Target, 30S ribosomal protein S5 from Paracoccus: MTGIPDFTISKLTVIDGQPNTRGNRLLASFNLNMPITAVTGCVLIEKAEGIVAAYGPTGKTPGGHKASANITDPVLARAVTRRAAVIYGAFTGREMSDE

Starting binder, a nanobody (VHH) of 118 residues: EVQLVESGGGLVQPGGSLRLSCTASGMINFVHLLGWYRQAPGNQRELAATISDSGYTKYADSVKGRFTISRDKNTVYLQMNSLKPEDTAVYYCHLGIFKVSGDDSDYWGQGTQVTVSS

A model of the two together, with the target as the first chain:
Amino acid sequence: MTGIPDFTISKLTVIDGQPNTRGNRLLASFNLNMPITAVTGCVLIEKAEGIVAAYGPTGKTPGGHKASANITDPVLARAVTRRAAVIYGAFTGREMSDE
Amino acid sequence: EVQLVESGGGLVQPGGSLRLSCTASGMINFVHLLGWYRQAPGNQRELAATISDSGYTKYADSVKGRFTISRDKNTVYLQMNSLKPEDTAVYYCHLGIFKVSGDDSDYWGQGTQVTVSS
């Protein structure tokens, strides 16, 4: 893929959580590895409309404020989503869509 | 190079049990599925059971409750209980590896015959 770094996904763990009040559910967690960075605790989320998206981890600073890692390049974000969805689908047998 | 060594097949009467094993050598440090597919004569190869590197298991509906997949490091086991004539097939160990983005690899064993007949 032109213009994005190679990446690997590791430690994909199927969670298959219950939908929250907005209908979103946690499908899996995973780690994202790239040449210049590694991000642990990424998540694959199924939104209420049935479309999946991958997000970086969330947490808190020592002061208790929200912390997160974000994939700001939309081409990379979509590629990571598709890759996580392929692996999750292979593990579970579910077909997933990122659109 | 990845190699898959299978064992444990054979002939058994209905209601009997068999345990298959498969040892994968080579590059399985990536996210992967390891497991068993089966192919009866005249049919397409179909999933029997898989287990992921994180321990997630998946079974074909036709074997749920009778087959149990487990693993110890690079070796996967399929315990097949309450065997039926419909389970007669060649069973293939399968390793699916998810490498660098979009670079997937599939490896297959040579197959082992399981025959359930009175």

The site on the target combines a strand and its flanking loops, roughly P5 to D16, with a helical face presenting R83, V86, I87, A90, F91 and T92, followed by G93. At the start, the binder's CDR1 and CDR2 gather around target F91, while CDR3 reaches from the helix across to target D6, F7 and T8. Numbering runs sequentially along each chain rather than by an antibody scheme.

All structures and effects described here come from computation, and none has been measured in an experiment. Each trial makes one or more swaps in the baseline, the best design up to that point, and is compared with it.

## Trial 1: V100A

Binder V100, in CDR3, rests against target D6 and T8, and V100A trims it to a methyl group. The predicted effect is neutral, so the starting design remains the baseline. The backbone of A100 hydrogen-bonds to target R83, while binder S101 loses its backbone pairing with target F7. The loop seems to trade one anchor for another.

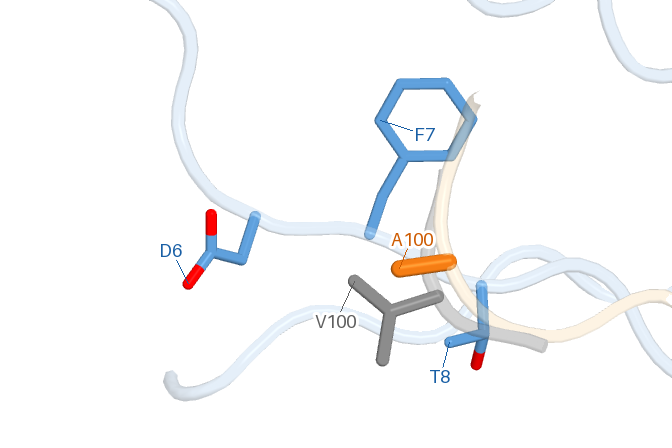
V100A beside target D6, F7 and T8, with the old side chain in gray, the new one in orange and the target's residues in blue. These views use one predicted model apiece and draw its polar contacts as dashes; only those that persist from model to model count as bonds in the text.

## Trial 2: K58R

In CDR2, K58R replaces a lysine that lies against target T92. The predicted effect is positive, and R58 enters the baseline. The arginine keeps the T92 contact, extends to G93 and hydrogen-bonds to the backbone of target A90 and F91. Carbonyls in the last turn of a helix lack partners within it, and the broad guanidinium group probably serves them better than lysine's amine.

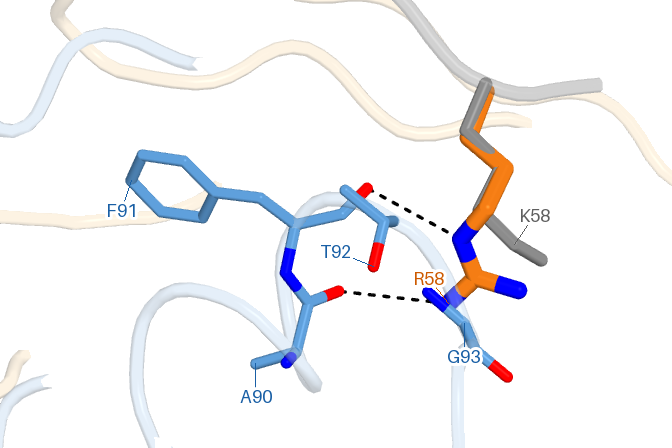
K58R with target A90, F91, T92 and G93.

## Trial 3: Y56F/R58L

Y56F removes the hydroxyl from a CDR2 ring that contacts target V14, F91 and T92, and R58L replaces the arginine bonded to the end of the helix. Together they have a strongly negative predicted effect and are dropped. The variant cannot be placed reliably on the target. Leucine cannot make the arginine's hydrogen bonds, which is a plausible cause, but the missing hydroxyl may also matter.

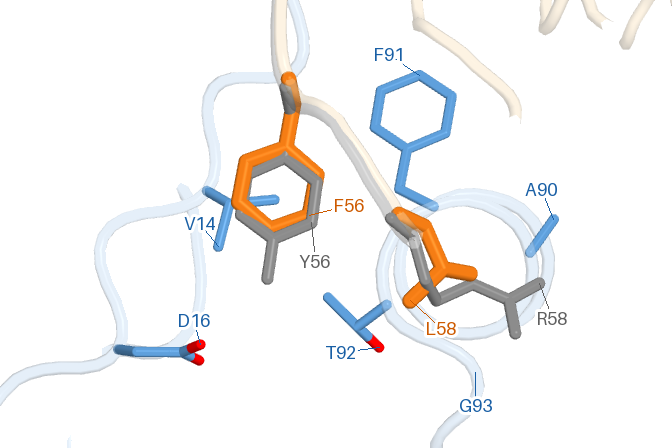
Y56F/R58L laid onto the earlier design's pose, near target V14, A90, F91 and T92.

## Trial 4: V100A

V100A is now made in the design carrying R58, where the valine still lies on target D6 and T8. The predicted effect is again neutral, and the valine stays. A100 only grazes target F7 and T8, and binder F30 loses a contact it has with T8 in the baseline. The valine's packing appears to contribute little.

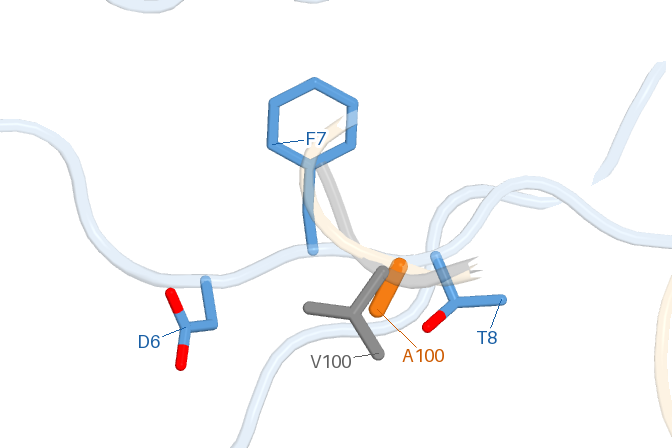
V100A next to target D6, F7 and T8.

## Trial 5: L33M

Binder L33, in CDR1, sits on target A90 and F91, and L33M offers a longer, unbranched side chain. Here the predicted effect is negative, so leucine is retained. Methionine touches the same residues, although binder F30 comes away from target T8. The more compact leucine may fit this hydrophobic patch better, but the contacts alone do not settle it.

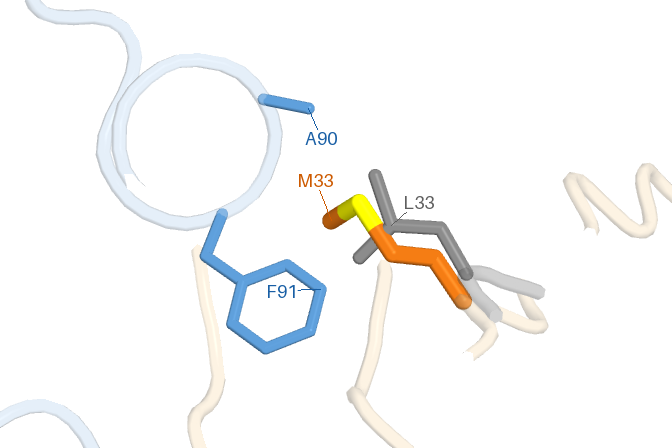
L33M against target A90 and F91.

## Trial 6: F98D/D103Q

Both swaps fall in CDR3. F98D replaces a ring lying along target R83, I87 and A90, and D103Q neutralizes a residue that only brushes R83. The predicted effect is strongly negative, and neither is kept. No dependable pose emerges. Putting a charge on the largely nonpolar helix face is the likelier problem, though this pair cannot separate the two changes.

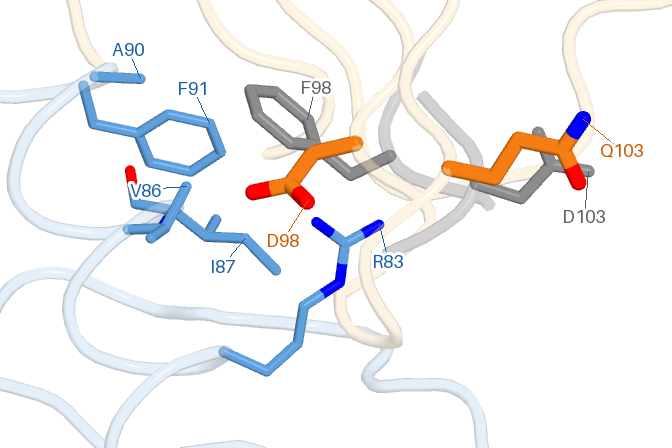
F98D/D103Q laid onto the earlier design's pose, by target R83, I87, A90 and F91.

## Trial 7: R58Y/G102L

R58Y puts an aromatic ring in place of the arginine that bonds to the backbone of target A90 and F91. G102L adds a side chain to a CDR3 glycine at the fringe of target R83. The pair is rejected, with a strongly negative predicted effect.

Y58 still covers target T92 and G93, but the backbone hydrogen bonds are gone, and L102 hardly reaches R83. The binder also shifts, and its F30 leaves target T8. The lost bonds, a less flexible CDR3 or both could be responsible.

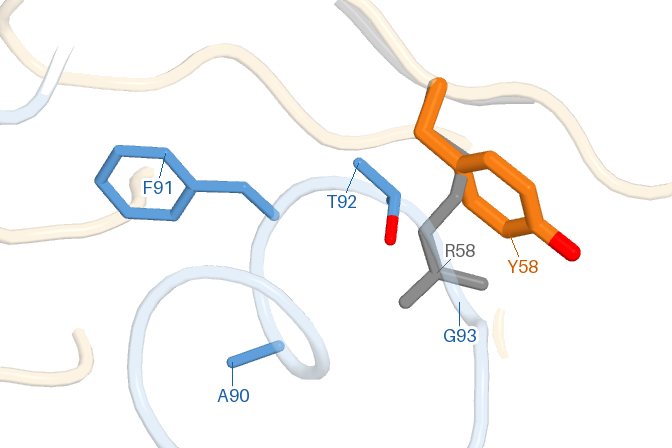
R58Y with target A90, F91, T92 and G93.

## Trial 8: V31I/F98W

V31I enlarges a CDR1 residue that in this baseline nestles among target S10, I87 and F91. F98W enlarges the ring on target R83, I87 and A90. Although both swaps preserve hydrophobic character, the predicted effect is strongly negative and the baseline stands. The variant finds no trustworthy position on the target. Both original residues touch I87, so added bulk may crowd this area, but neither swap can be blamed individually.

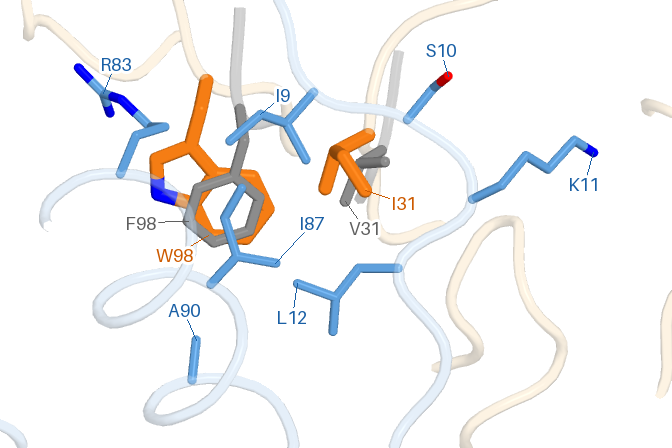
V31I/F98W near target S10, R83, I87 and A90.

## Trial 9: G102W

G102W places the largest side chain where the CDR3 glycine makes only glancing contact with target R83. Its predicted effect is negative, and glycine stays. The tryptophan merely skims target D6. Like leucine earlier, it finds no real surface to cover, and it may restrict a loop that benefits from glycine's backbone freedom.

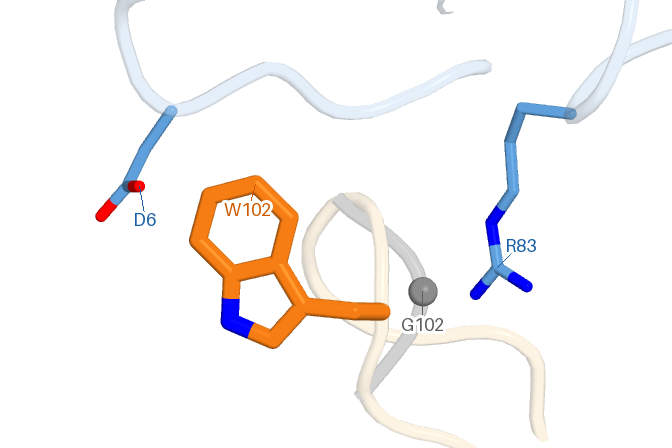
G102W with target D6 and R83.

## Trial 10: F98D

F98D on its own exchanges the ring on target R83, I87 and A90 for a short acid. The predicted effect is strongly negative, and F98 remains. No reliable complex is modelled, so this swap is enough to reproduce the outcome of trial 6. The nearby positive charge of R83 apparently cannot compensate for losing the ring's cover over the helix.

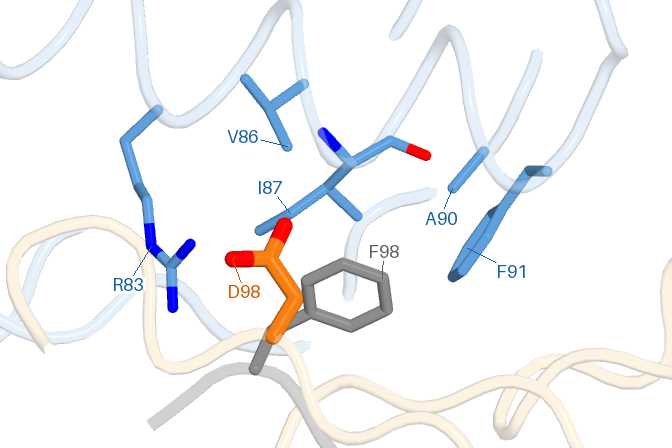
F98D laid onto the earlier design's pose, along target R83, V86, I87, A90 and F91.

## Trial 11: D104Y

Binder D104, in CDR3, forms a salt bridge with target R83, and D104Y substitutes a bulky, uncharged ring. The swap has a negative predicted effect and is set aside. Tyrosine makes no lasting contact with the target, and binder F30 slips off target T8. The likely cost is that R83 loses a polar partner and gains nothing in return.

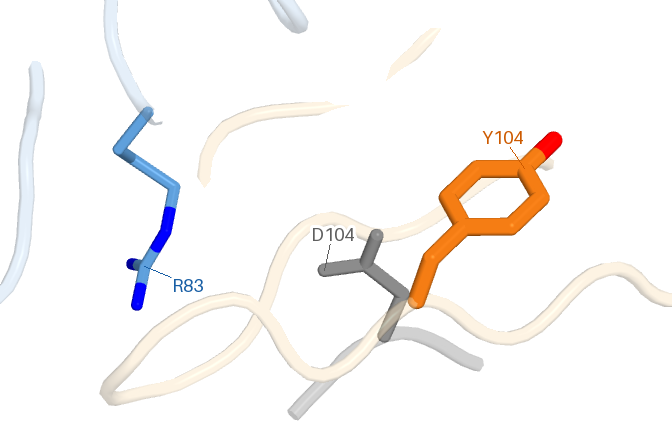
D104Y and target R83.

## Trial 12: Y56S/R58K

Y56S removes the ring touching target V14, F91 and T92, while R58K returns the residue at the helix end to lysine. The predicted effect is strongly negative, leaving the baseline unchanged. This variant has no convincing pose. It differs from the starting design only by Y56S, and that design does have a defined interface, which suggests that the tyrosine is an important support for CDR2.

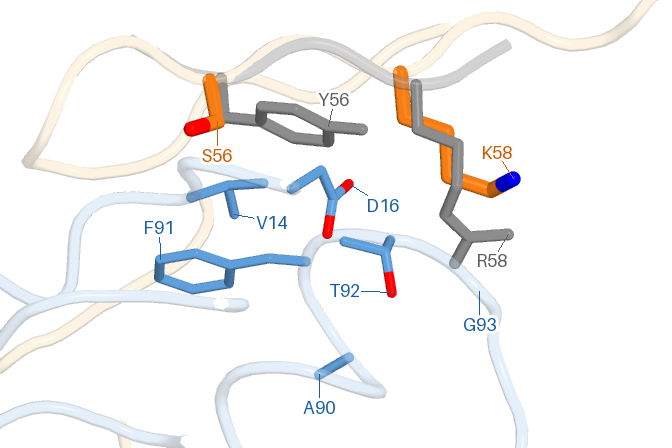
Y56S/R58K near target V14, A90, F91 and T92.

## Trial 13: V31Y/V100N

V31Y introduces a large ring where valine meets target S10, I87 and F91. V100N puts a polar amide in place of the valine on target D6 and T8. For this pair the predicted effect is strongly negative, and both valines stay. The binder's placement becomes too uncertain to read contacts from. Crowding at position 31 would fit trial 8 as well, but an effect of the asparagine cannot be excluded.

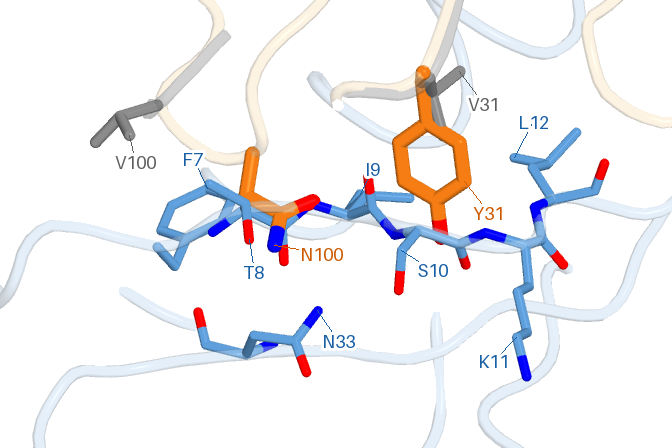
V31Y/V100N laid onto the earlier design's pose, beside target F7, T8, S10 and L12.

## Trial 14: D104T

D104T replaces the salt-bridge partner of target R83 with a small, uncharged hydroxyl side chain. The predicted effect is neutral, so the baseline keeps D104. Threonine hydrogen-bonds to R83, as do the backbones of binder S101 and D103, while binder V31 loses touch with target S10. Taken with D104Y, this suggests that R83 needs well-placed polar partners, which need not be charged.

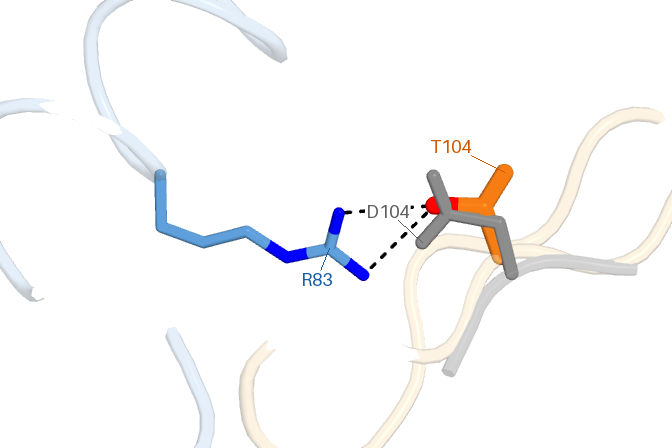
D104T and target R83.

## Trial 15: V100S

V100S makes the residue on target D6 and T8 smaller and polar. With a neutral predicted effect, it is not carried forward. Serine sits only loosely by target F7 and T8, and binder F30 loses its T8 contact. This closely resembles alanine in trial 4 and supports the view that position 100 does not depend on hydrophobic packing.

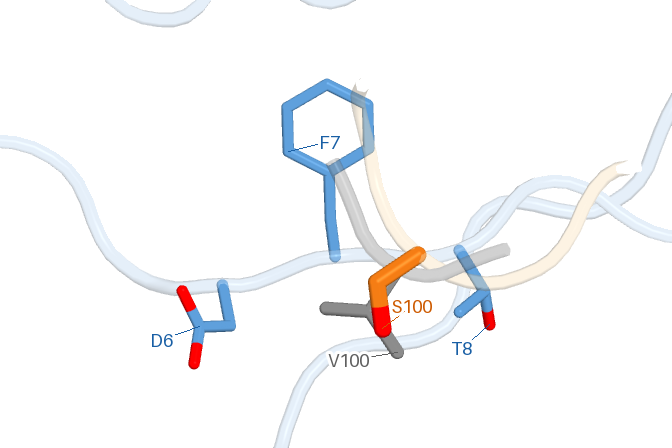
V100S next to target D6, F7 and T8.

## Trial 16: F98I

F98I exchanges the ring on target R83, I87 and A90 for a branched aliphatic side chain. The predicted effect is strongly negative, and phenylalanine is kept. I98 contacts target A90 and F91 and makes a backbone hydrogen bond to R83, but no longer packs against R83 or I87. Binder F30, V31 and V100 also lose their contacts with target T8, S10 and D6, respectively. Hydrophobicity alone seems insufficient, and the ring's particular shape may seat both CDR1 and CDR3.

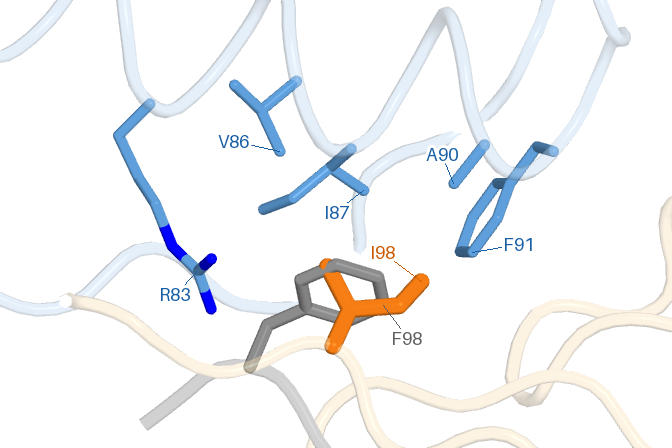
F98I along target R83, V86, I87, A90 and F91.

## Trial 17: S54L/G96H

S54L replaces a CDR2 serine that hydrogen-bonds to the backbone of target L12. G96H adds a side chain at a CDR3 position with no stable target contact. The predicted effect is positive, and both swaps join the baseline.

L54 gives up the hydrogen bond and lies against target K11, whose long aliphatic stem can suit a nonpolar neighbor. H96 still makes no consistent contact with the target, though it could influence the shape of CDR3. The new packing is the more visible explanation, but neither swap is tested alone.

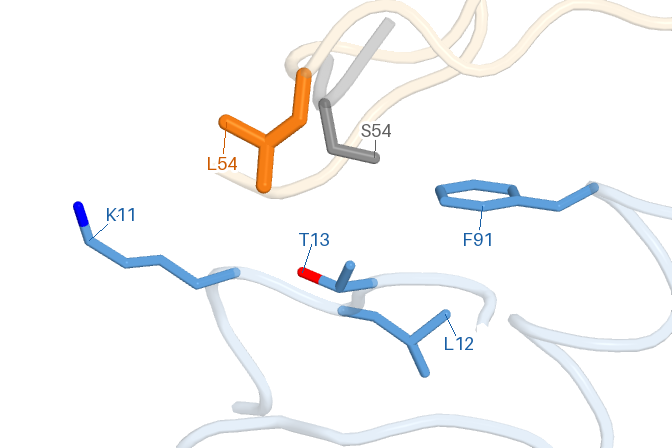
S54L with target K11, L12, T13 and F91.

## Trial 18: S52M

Binder S52, in CDR2, sits against target F91, and S52M lengthens it into a hydrophobic side chain. The predicted effect is strongly negative, so serine stays. Methionine also touches F91 and picks up no new partner. The contacts do not explain so large a loss, though space may be tight with binder V31, L33 and Y56 around the same ring.

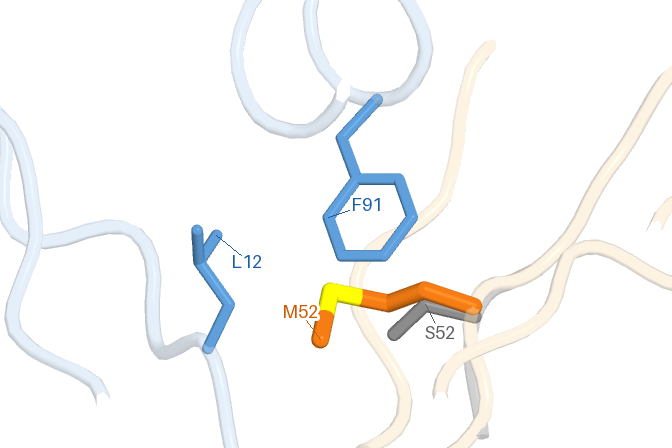
S52M beside target L12 and F91.

## The resulting design

The best design overall comes from trial 17 and carries S54L/K58R/G96H. Its predicted effect relative to the start is strongly positive, although the modelled interface is only moderately certain and real binding remains unknown.

Final sequence: EVQLVESGGGLVQPGGSLRLSCTASGMINFVHLLGWYRQAPGNQRELAATISDLGYTRYADSVKGRFTISRDKNTVYLQMNSLKPEDTAVYYCHLHIFKVSGDDSDYWGQGTQVTVSS

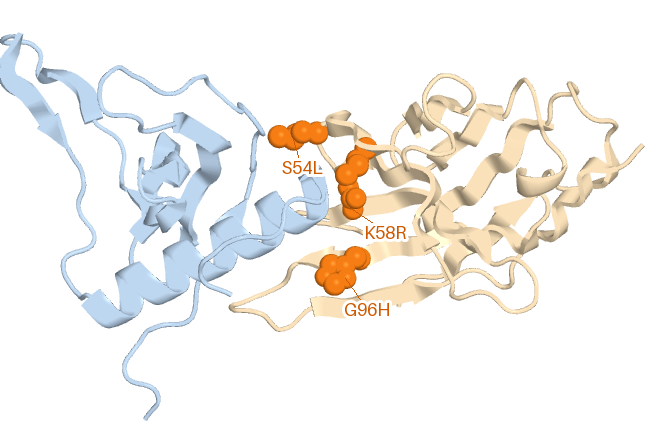
The whole final complex, with the target in pale blue, the binder in pale orange and the side chains that differ from the start as orange spheres.

## What the target wants

The predictions favor close, well-matched packing on the target's helix. Binder F98 covers target R83, I87 and A90, and neither aspartate nor isoleucine can stand in for its ring. Around target F91, the favored set is V31, L33, a small S52 and an aromatic Y56. Methionine at 33 or 52 is best avoided. Larger residues at 31 and tryptophan at 98 also call for caution, although they appear only in paired swaps.

At the polar spots, the predictions favor arginine at binder position 58, bonding to the backbone of target A90 and F91, and a small polar partner for target R83 at position 104, where aspartate or threonine serves and tyrosine does not. The backbones of binder K99 and S101 add bonds to target R83 and F7. Position 100 accepts valine, alanine or serine, while 102 is best left as glycine.

Leucine at binder position 54, against target K11, is favored in combination with H96. Until they are separated, the predictions support keeping the two together, on an interface built around F98, Y56 and R58.